The target is a glutaredoxin from Veillonellaceae, or possibly one domain of it, and belongs to a family of small redox proteins. The site centres on a helix rich in charged side chains, the loop that follows it, and a neighbouring strand and loop.

Target sequence: MKLYVSHLCPECPPVLELIKEKGLNIPVVNITGSMPELKEFLHLRDTRPEFDSRRAGGYVGVPGLVTDEDTILFDEDLKKYLEAK

The binder is an antibody Fv, with heavy (HC) and light (LC) chains each numbered sequentially.

Starting design: VH: EVQLVESGGGLVQPGGSLRLSCAASGLTLGDYAMSWVRQAPGKGLEWVSVFFRNGNTNNADSVKGRFTISRDNSKNTLYLQMNSLRAEDTAVYYCARERFRTSVDVWGQGTTVTVSS VL: DIQMTQSPSSLSASVGDRVTITCRASQSYFSLINWYQQKPGKAPKLLIYAASNLQSGVPSRFSGSGSGTDFTLTISSLQPEDFAIYYCQEDDLLNQTTTFGPGTKVDIK

In silico complex, binder last:
Amino acid sequence: MKLYVSHLCPECPPVLELIKEKGLNIPVVNITGSMPELKEFLHLRDTRPEFDSRRAGGYVGVPGLVTDEDTILFDEDLKKYLEAK
Amino acid sequence: EVQLVESGGGLVQPGGSLRLSCAASGLTLGDYAMSWVRQAPGKGLEWVSVFFRNGNTNNADSVKGRFTISRDNSKNTLYLQMNSLRAEDTAVYYCARERFRTSVDVWGQGTTVTVSS
Amino acid sequence: DIQMTQSPSSLSASVGDRVTITCRASQSYFSLINWYQQKPGKAPKLLIYAASNLQSGVPSRFSGSGSGTDFTLTISSLQPEDFAIYYCQEDDLLNQTTTFGPGTKVDIK
């Protein structure tokens, strides 16, 4: 699992809090923390079909979770996936 | 009314082992993340280990591989098994209840561990 | 581990003075600070959680503020019972760590 966030995104801290409260050890990428982190995220956002509606709508797509099954989840699907862990 | 009471501290030689206990009253341990925090004589506070609500645990790097935190829900008791003890493990050990953002709102009075030949 | 700093390491002040203690976290951007008071021979006591929230039962002369990497604890009017050591604690959501600052000793003149 890998989580993509931005420190400028108000929806991101609650997901990070959930991860912490459950003691999950998930690598976190802060896309607004450095250029390498942004480029890693942009590669996913530009190429993965899970981002199609977000690209079309002009949304960044964070918080975004890459699951162990190599799918990408957002919003309530993301939260439900983490709650089950 | 909420109380955490530590026990099991004492004098031990380097390389030895101790098991600390923390008996809780007025709260159910399973409802909270619970931790151990230590304080060496004349020094500051150091986080040691945490037992999360879901049963996951995490240890500070300084004690990884030597200390094991555990919980017995039927006895409402938290434990810290300390193996391969070193002089730098000498401290007062506090049992701690964690709340929002890892804030500790309930502390025990502590139990003293002394590691000395 | 996140390297915390806390300043000053000690201070002396008079009853009624406004006292400010500073805690600097690493450049995590996802950190918040909790503040504790510890009197000699006693367990620590939570004063402020998540930077600015006053813990129940704590006098209103204590307040916290800050964001990013710089956080402060303020005692608006120092009282004789405020002689203690004050610790900040960083909760770093990005690195999933928690660290205590080295402490600030407050002596009453």
């Amino acid at each position: 699992m890998k989580l993509y966030v931005s420190h400028l995104c108000p929806e991101c801290p609650p997901v990070l809090e959930l991860i912490k409260e459950k003691g999950l050890n998930i690598p976190v990428v802060n896309i607004t923390g450095s250029m390498p982190e942004l480029k890693e995220f942009l590669h996913l956002r530009d190429t993965r079909p899970e981002f199609d509606s977000r690209r079309a709508g002009g949304y960044v797509g964070v918080p975004g979770l890459v699951t162990d099954e190599d799918t990408i989840l957002f919003d309530e699907d993301l939260k439900k996936y983490l709650e089950a862990k | 009314e909420v109380q955490l009471v530590e026990s099991g501290g004492g004098l031990v030689q380097p390389g030895g082992s101790l098991r600390l206990s923390c008996a809780a009253s007025g709260l159910t341990l399973g409802d909270y993340a619970m931790s151990w925090v230590r304080q060496a004589p004349g020094k500051g506070l150091e986080w040691v280990s945490v037992f999360f609500r879901n049963g996951n645990t995490n240890n500070a790097d300084s004690v990884k591989g030597r200390f094991t935190i555990s919980r017995d829900n039927s006895k409402n008791t938290l434990y810290l098994q300390m193996n391969s003890l070193r002089a730098e493990d000498t401290a007062v050990y506090y049992c701690a209840r964690e709340r929002f953002r890892t804030s500790v709102d309930v502390w025990g009075q502590g139990t003293t561990v002394t590691v000395s030949s | 581990d996140i390297q915390m700093t806390q300043s000053p390491s000690s201070l002396s002040a008079s009853v009624g003075d406004r006292v400010t203690i500073t805690c600097r976290a690493s450049q995590s951007y996802f950190s918040l600070i909790n503040w504790y008071q510890q009197k000699p021979g006693k367990a620590p006591k939570l004063l402020i959680y998540a930077a600015s929230n006053l813990q129940s039962g704590v006098p209103s002369r204590f307040s916290g503020s800050g964001s990013g990497t710089d956080f402060t604890l303020t005692i608006s009017s120092l009282q004789p019972e405020d002689f203690a050591i004050y610790y900040c604690q960083e909760d770093d959501l990005l690195n999933q760590t928690t660290t205590f600052g080295p402490g600030t000793k407050v002596d009453i003149k």

Every structure and binding outcome here comes from computation, and none has been measured. Each mutant is built on and compared with the incumbent, the best design so far.

## Mutant 1

I need a binder at least as good as the incumbent. Does HC F52S with LC Q96V clear that bar?

Result: No, predicted binding falls far short. In the incumbent, HC Phe52 rests against target Lys22 and Gly23, and LC Gln96 hydrogen-bonds to the backbone of target Leu24. The mutant cannot be placed reliably. Serine lacks the ring's surface and valine has no polar side chain, so either loss could be responsible.

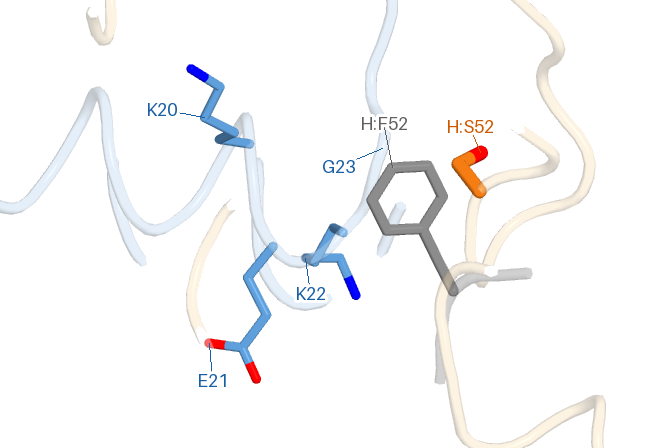
HC F52S near target Lys22 and Gly23, with the old side chain gray, the new one orange and target residues blue. Each close-up shows one of several predicted models, with close polar atoms joined by dashes; the text counts only contacts that most of the models share.

## Mutant 2

True or false: LC F30E/L93G changes predicted binding very little.

Result: False; it deteriorates sharply. LC Phe30 covers target Val5, Ser6, His7 and Leu16, while LC Leu93 lies along Leu16, Glu17 and Lys20. Putting a charge at one position and no side chain at the other probably strips the nonpolar cover from Leu16, and no dependable complex emerges.

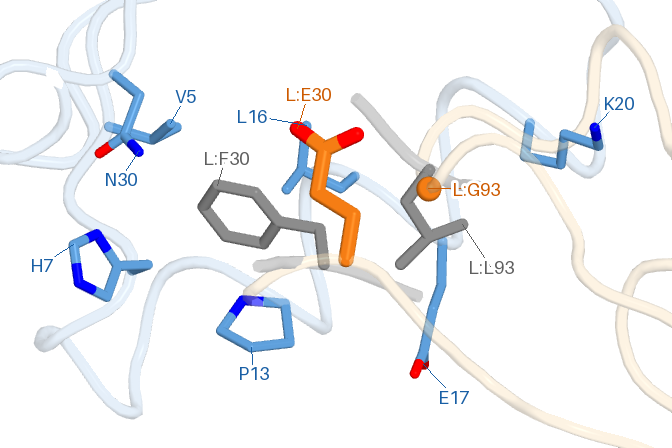
LC F30E/L93G overlaid on the incumbent's pose, near target Val5, His7, Leu16 and Lys20.

## Mutant 3

LC L94I/T97R: keep or toss, binding-wise?

Result: Either. Predicted binding is about the same, and the incumbent stays. LC Ile94 retains leucine's contact with target Val28 and also reaches Leu16, but LC Arg97 gives up threonine's backbone hydrogen bond to target Lys20. Elsewhere, HC Phe52 and Thr102 meet Lys20, and LC Leu32 touches Glu17 as HC Phe100 leaves it. Gains and losses may cancel.

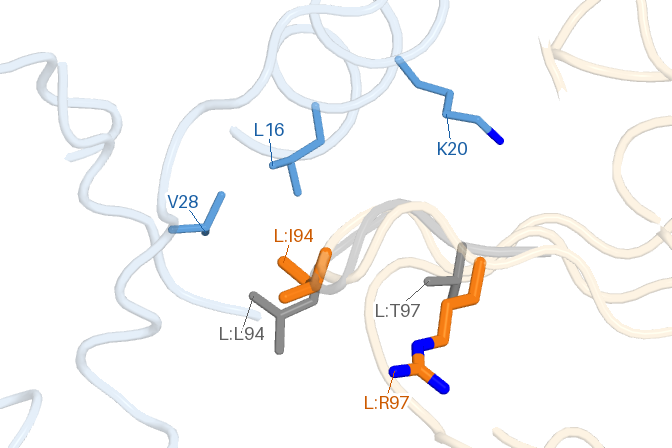
LC L94I/T97R beside target Leu16, Lys20 and Val28.

## Mutant 4

Does LC F30I/Q96G strengthen the binder's hold on the target?

Result: No, predicted binding gets much weaker, with no trustworthy pose. Isoleucine is nonpolar but may not span target Val5, His7 and Leu16 as the flat ring of LC Phe30 does. Glycine also removes the LC Gln96 amide that bonds to the Leu24 backbone.

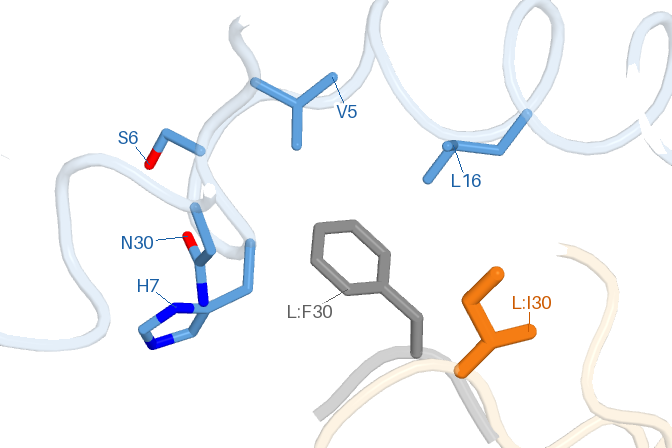
LC F30I overlaid on the incumbent's pose, near target Val5, His7 and Leu16.

## Mutant 5

What does LC L93F/L94F do to the strength of the complex?

Result: It is predicted to weaken it greatly. LC Leu93 sits against the target helix at Leu16, Glu17 and Lys20, and LC Leu94 against Val28. With rings at both positions, the binder finds no convincing placement, perhaps because the added bulk crowds this loop.

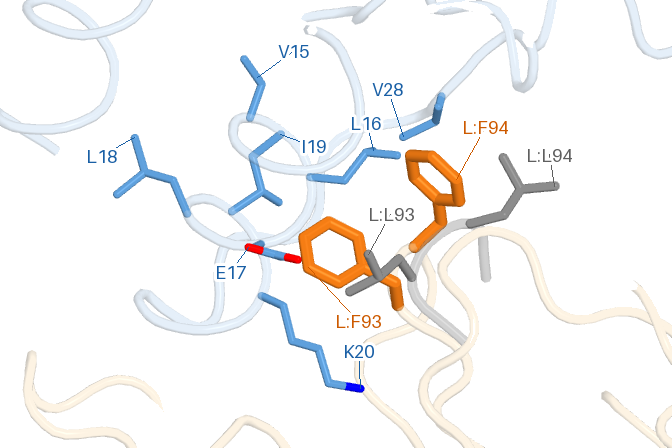
LC L93F/L94F overlaid on the incumbent's pose, near target Leu16, Lys20 and Val28.

## Mutant 6

Is HC F100Y with LC L94D at least as good as the incumbent?

Result: Yes, it surpasses it in predicted binding, and both changes carry forward. HC Tyr100 lies against target Glu17 as phenylalanine did, now offering a hydroxyl suited to an acidic neighbour. LC Asp94 only grazes Val28, where leucine packed, but LC Asp92 and Asn95 gain backbone hydrogen bonds to target Lys20. The loop may settle better around that lysine, though neither change can be credited alone.

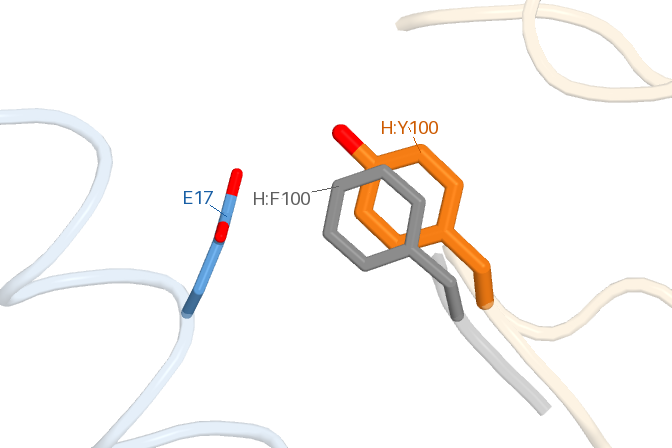
HC F100Y beside target Glu17.

## Mutant 7

True or false: LC F30A/D91E makes little difference to predicted binding.

Result: False; it drops steeply, and the pose becomes uncertain. Alanine is too small to replace LC Phe30 over target Val5, His7 and Leu16. Glutamate keeps the charge of LC Asp91, but its extra length may suit the salt bridge to target Lys20 less well.

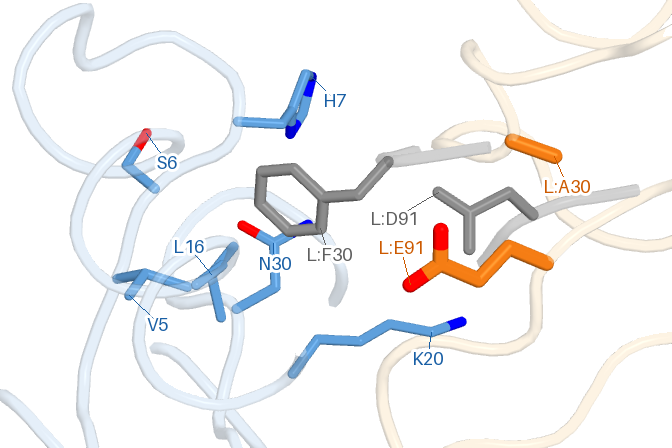
LC F30A/D91E overlaid on the incumbent's pose, near target Val5, His7, Leu16 and Lys20.

## Mutant 8

For binding, is LC Y29R/T97D one to keep or toss?

Result: Toss; predicted binding worsens. LC Tyr29 touches target His7 and Gly33, whereas arginine stays against His7 and hydrogen-bonds to it. LC Asp97 preserves the backbone bond to target Lys20. HC Arg101 gains a backbone bond to Glu17, but LC Gln96 loses its bond to Leu24. The new bonds apparently do not repay what is lost.

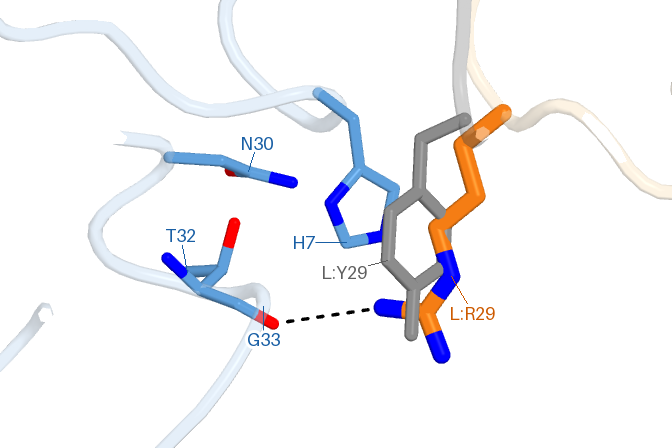
LC Y29R near target His7, Asn30 and Gly33.

## Mutant 9

Does LC Y29R/L93F tighten the grip on the target?

Result: No, the modelled grip weakens. LC Arg29 leaves target His7 and Gly33 for hydrogen bonds with Val28 and Asn30 and a salt bridge to Glu37. LC Phe93 touches Leu16 and Lys20, where leucine touched Leu16 and Glu17. The HC adds contacts along the helix, including a salt bridge from its Glu98 to Lys20. However, LC Phe30 loses His7, and LC Asp92 and Asn95 release Lys20, which suggests a shift into a poorer fit.

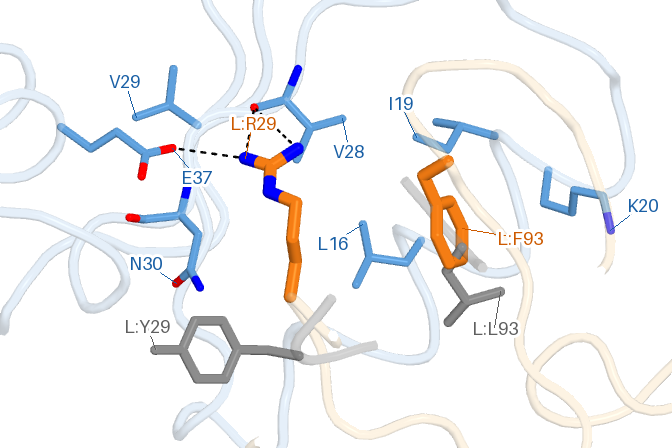
LC Y29R/L93F near target Leu16, Lys20, Val28, Asn30 and Glu37.

## Mutant 10

How does HC F52I with LC F30L affect the complex?

Result: It is predicted to weaken it severely, leaving no clear binding arrangement. HC Phe52 covers target Lys22 and Gly23, and LC Phe30 covers Val5, His7 and Leu16. Both replacements are still hydrophobic, so ring shape or size probably matters at one position or both.

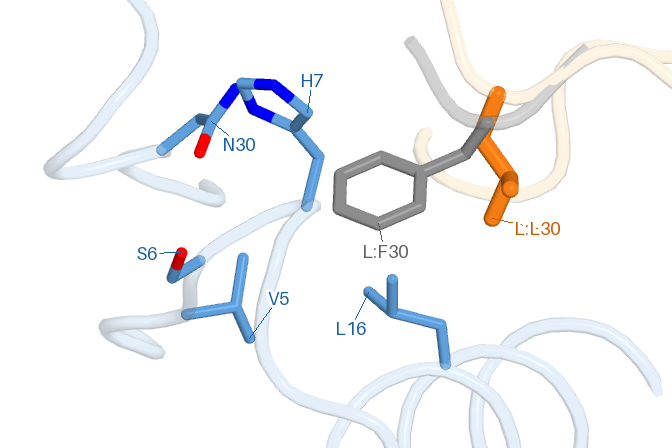
LC F30L overlaid on the incumbent's pose, near target Val5, His7 and Leu16.

## Mutant 11

The bar is to match the incumbent. Does HC N54G with LC T97I clear it?

Result: Yes, by a wide predicted margin, and this mutant becomes the incumbent. HC Asn54 touched target Lys22 and bonded to its backbone, while glycine makes no lasting contact. LC Ile97 keeps the backbone bond to target Lys20, and HC Phe52 gains contact with Glu21. Glycine may let its loop fit the helix end more closely, but the contacts do not fully explain the gain or show which change delivers it.

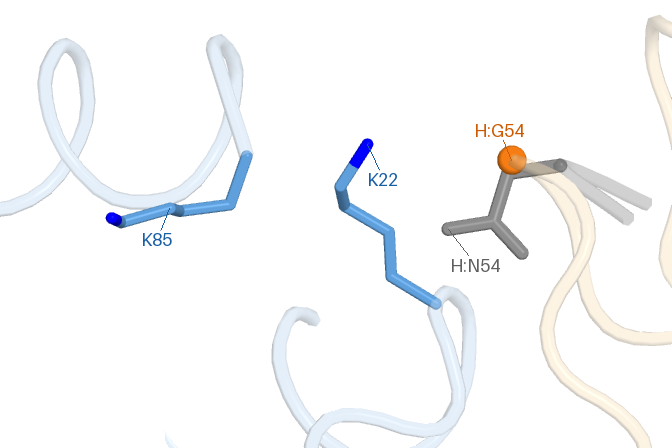
HC N54G near target Lys22 and Lys85.

## Mutant 12

True or false: HC R53G with LC L93F leaves predicted binding much as it is.

Result: False; it deteriorates badly, and no reliable pose remains. In the incumbent, HC Arg53 forms salt bridges with target Glu21 and Glu83, despite the like charge of nearby Lys22, and bonds backbone to backbone with Glu21. Glycine cannot supply that charge. Replacing LC Leu93 with a ring against Leu16, Glu17 and Lys20 may add to the cost.

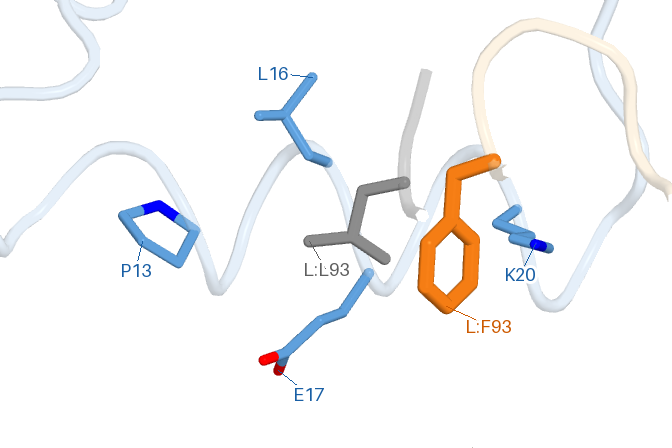
LC L93F overlaid on the incumbent's pose, near target Leu16, Glu17 and Lys20.

## Mutant 13

HC T102E with LC D91E: keep or toss?

Result: Toss; predicted binding is far worse. HC Glu102 packs against target Lys20, which threonine only brushed, and LC Glu91 keeps aspartate's salt bridge to it but not its packing. LC Leu93 and Asn95 lose their hold on Lys20, and HC Asn56 loses its bond to Lys22. New contacts from HC Gly54 and LC Phe30 do not compensate. The longer acids may disturb the fit around Lys20, even though their charge complements it.

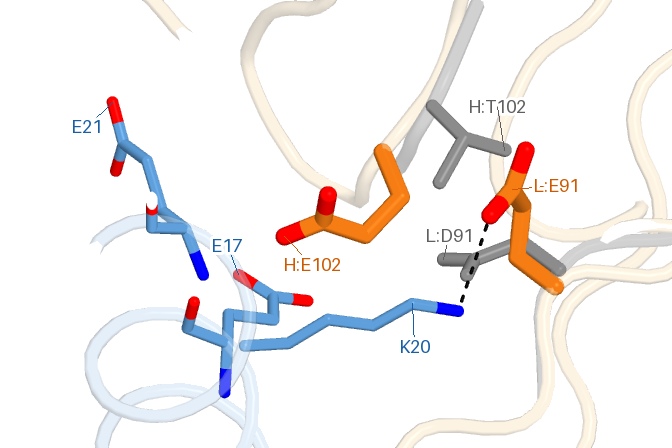
HC T102E and LC D91E near target Glu17, Lys20 and Glu21.

## Mutant 14

Does HC Y100D/T102V strengthen binding?

Result: No, binding is predicted to be much weaker, with no settled placement. In this incumbent, HC Tyr100 both lies against target Glu17 and hydrogen-bonds to it. Aspartate removes the ring and would likely repel that glutamate. HC Thr102 has only slight contact with target Lys20, so valine there seems the lesser suspect.

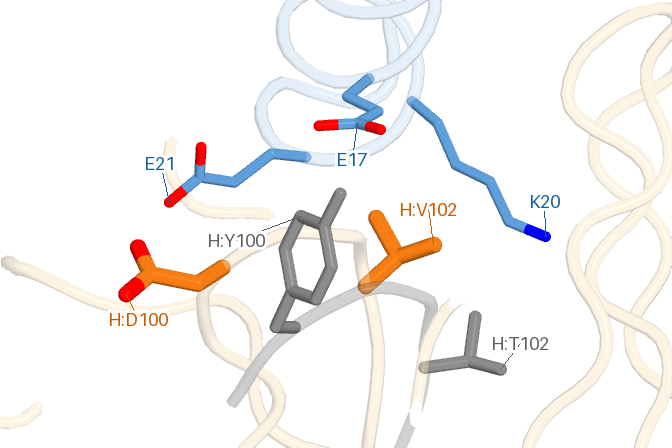
HC Y100D/T102V near target Glu17, Lys20 and Glu21.

## Mutant 15

What does HC R53A/Y100F do to the strength of the complex?

Result: It greatly weakens it in the prediction, and the pose is unresolved. Alanine forfeits the salt bridges from HC Arg53 to target Glu21 and Glu83, and phenylalanine lacks the HC Tyr100 hydroxyl for bonding to Glu17. Since the starting design docks with Phe100, losing arginine may be the larger problem.

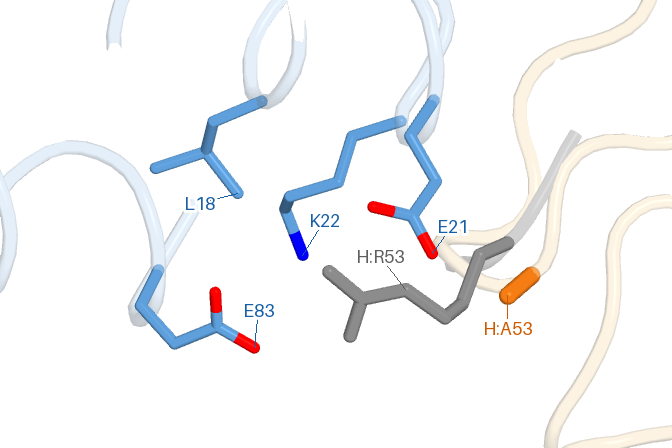
HC R53A overlaid on the incumbent's pose, near target Glu21, Lys22 and Glu83.

## Mutant 16

I want to equal or beat the incumbent. Does HC F52K with LC F30M manage that?

Result: No, it falls far short in predicted binding and lacks a credible pose. HC Phe52 now spans target Lys20 through Gly23, so lysine would trade a broad ring for a positive charge beside Lys20 and Lys22. Flexible methionine may likewise be a poor substitute for LC Phe30 over Val5, His7 and Leu16.

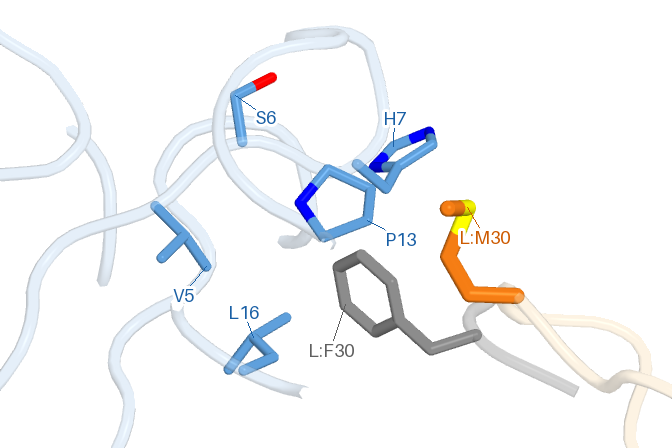
LC F30M overlaid on the incumbent's pose, near target Val5, His7 and Leu16.

## Mutant 17

True or false: LC Y29R/N95D has little effect on predicted binding.

Result: False; it declines steeply, and the binder has no dependable position. Arginine replaces the LC Tyr29 ring that rests on target His7. LC Asn95 bonds to target Lys20 through its backbone, which aspartate could also do, so the contacts give no clear explanation. Another acid beside LC Asp91, Asp92 and Asp94 might unsettle the loop.

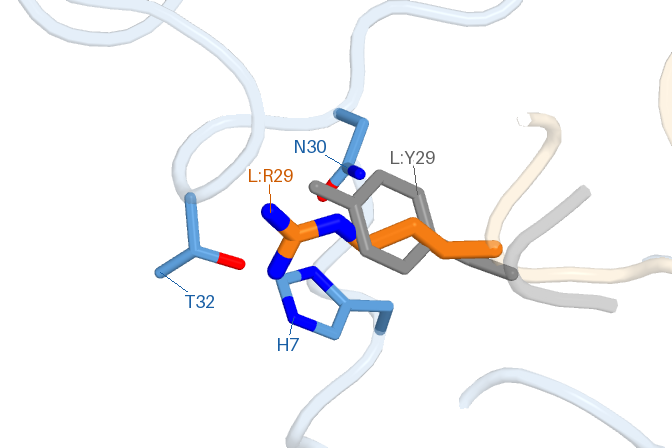
LC Y29R near target His7, Asn30 and Thr32.

## Mutant 18

Keep or toss HC R53Y with LC I97P, as far as binding goes?

Result: Toss; predicted binding worsens greatly, with no reliable complex. Tyrosine cannot reproduce the salt bridges from HC Arg53 to target Glu21 and Glu83. Proline restricts the backbone and may distort the loop where LC Ile97 bonds to target Lys20.

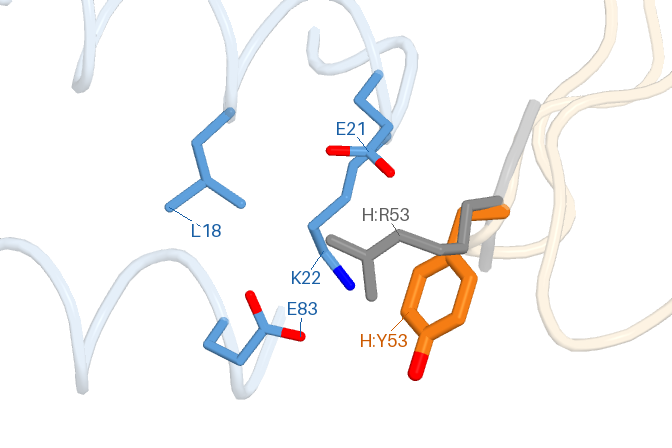
HC R53Y overlaid on the incumbent's pose, near target Glu21, Lys22 and Glu83.

## What this target wants

The best design is mutant 11, carrying HC N54G/F100Y and LC L94D/T97I. Its predicted binding is far better than that of the start, and its interface is modelled with moderate confidence.

Final design: VH: EVQLVESGGGLVQPGGSLRLSCAASGLTLGDYAMSWVRQAPGKGLEWVSVFFRGGNTNNADSVKGRFTISRDNSKNTLYLQMNSLRAEDTAVYYCARERYRTSVDVWGQGTTVTVSS VL: DIQMTQSPSSLSASVGDRVTITCRASQSYFSLINWYQQKPGKAPKLLIYAASNLQSGVPSRFSGSGSGTDFTLTISSLQPEDFAIYYCQEDDLDNQITTFGPGTKVDIK

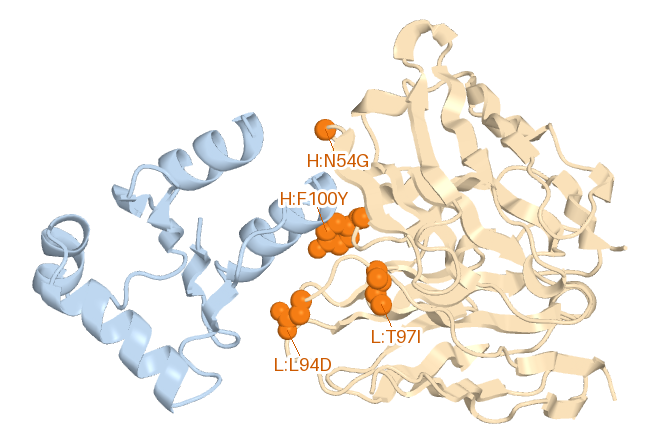
The whole final complex, with the target pale blue, the binder pale orange and side chains that differ from the start as orange spheres.

Because the changes come in pairs, preferences at single positions are inferences. The predictions favor a close fit around target Lys20, with a short acid at LC Asp91 and backbone hydrogen bonds from LC Asp92, Asn95 and Ile97. They favor aromatic rings at LC Phe30, over target Val5, His7 and Leu16, and at HC Phe52, over the helix end. LC Tyr29 on His7 and a moderately sized nonpolar LC Leu93 along the helix complete this packing.

The target's acids appear to want positive or hydrogen-bonding partners: HC Arg53 for Glu21 and Glu83, and HC Tyr100 and Arg101 for Glu17. The exposed backbone from Lys22 to Leu24 is served by the amides of HC Asn56 and LC Gln96. HC position 54 and LC position 94 seem to need little direct contact.

The predictions argue against replacing either phenylalanine, removing HC Arg53, putting arginine at LC position 29 or a ring at LC position 93, placing an acid against target Glu17, and crowding target Lys20 with longer acids.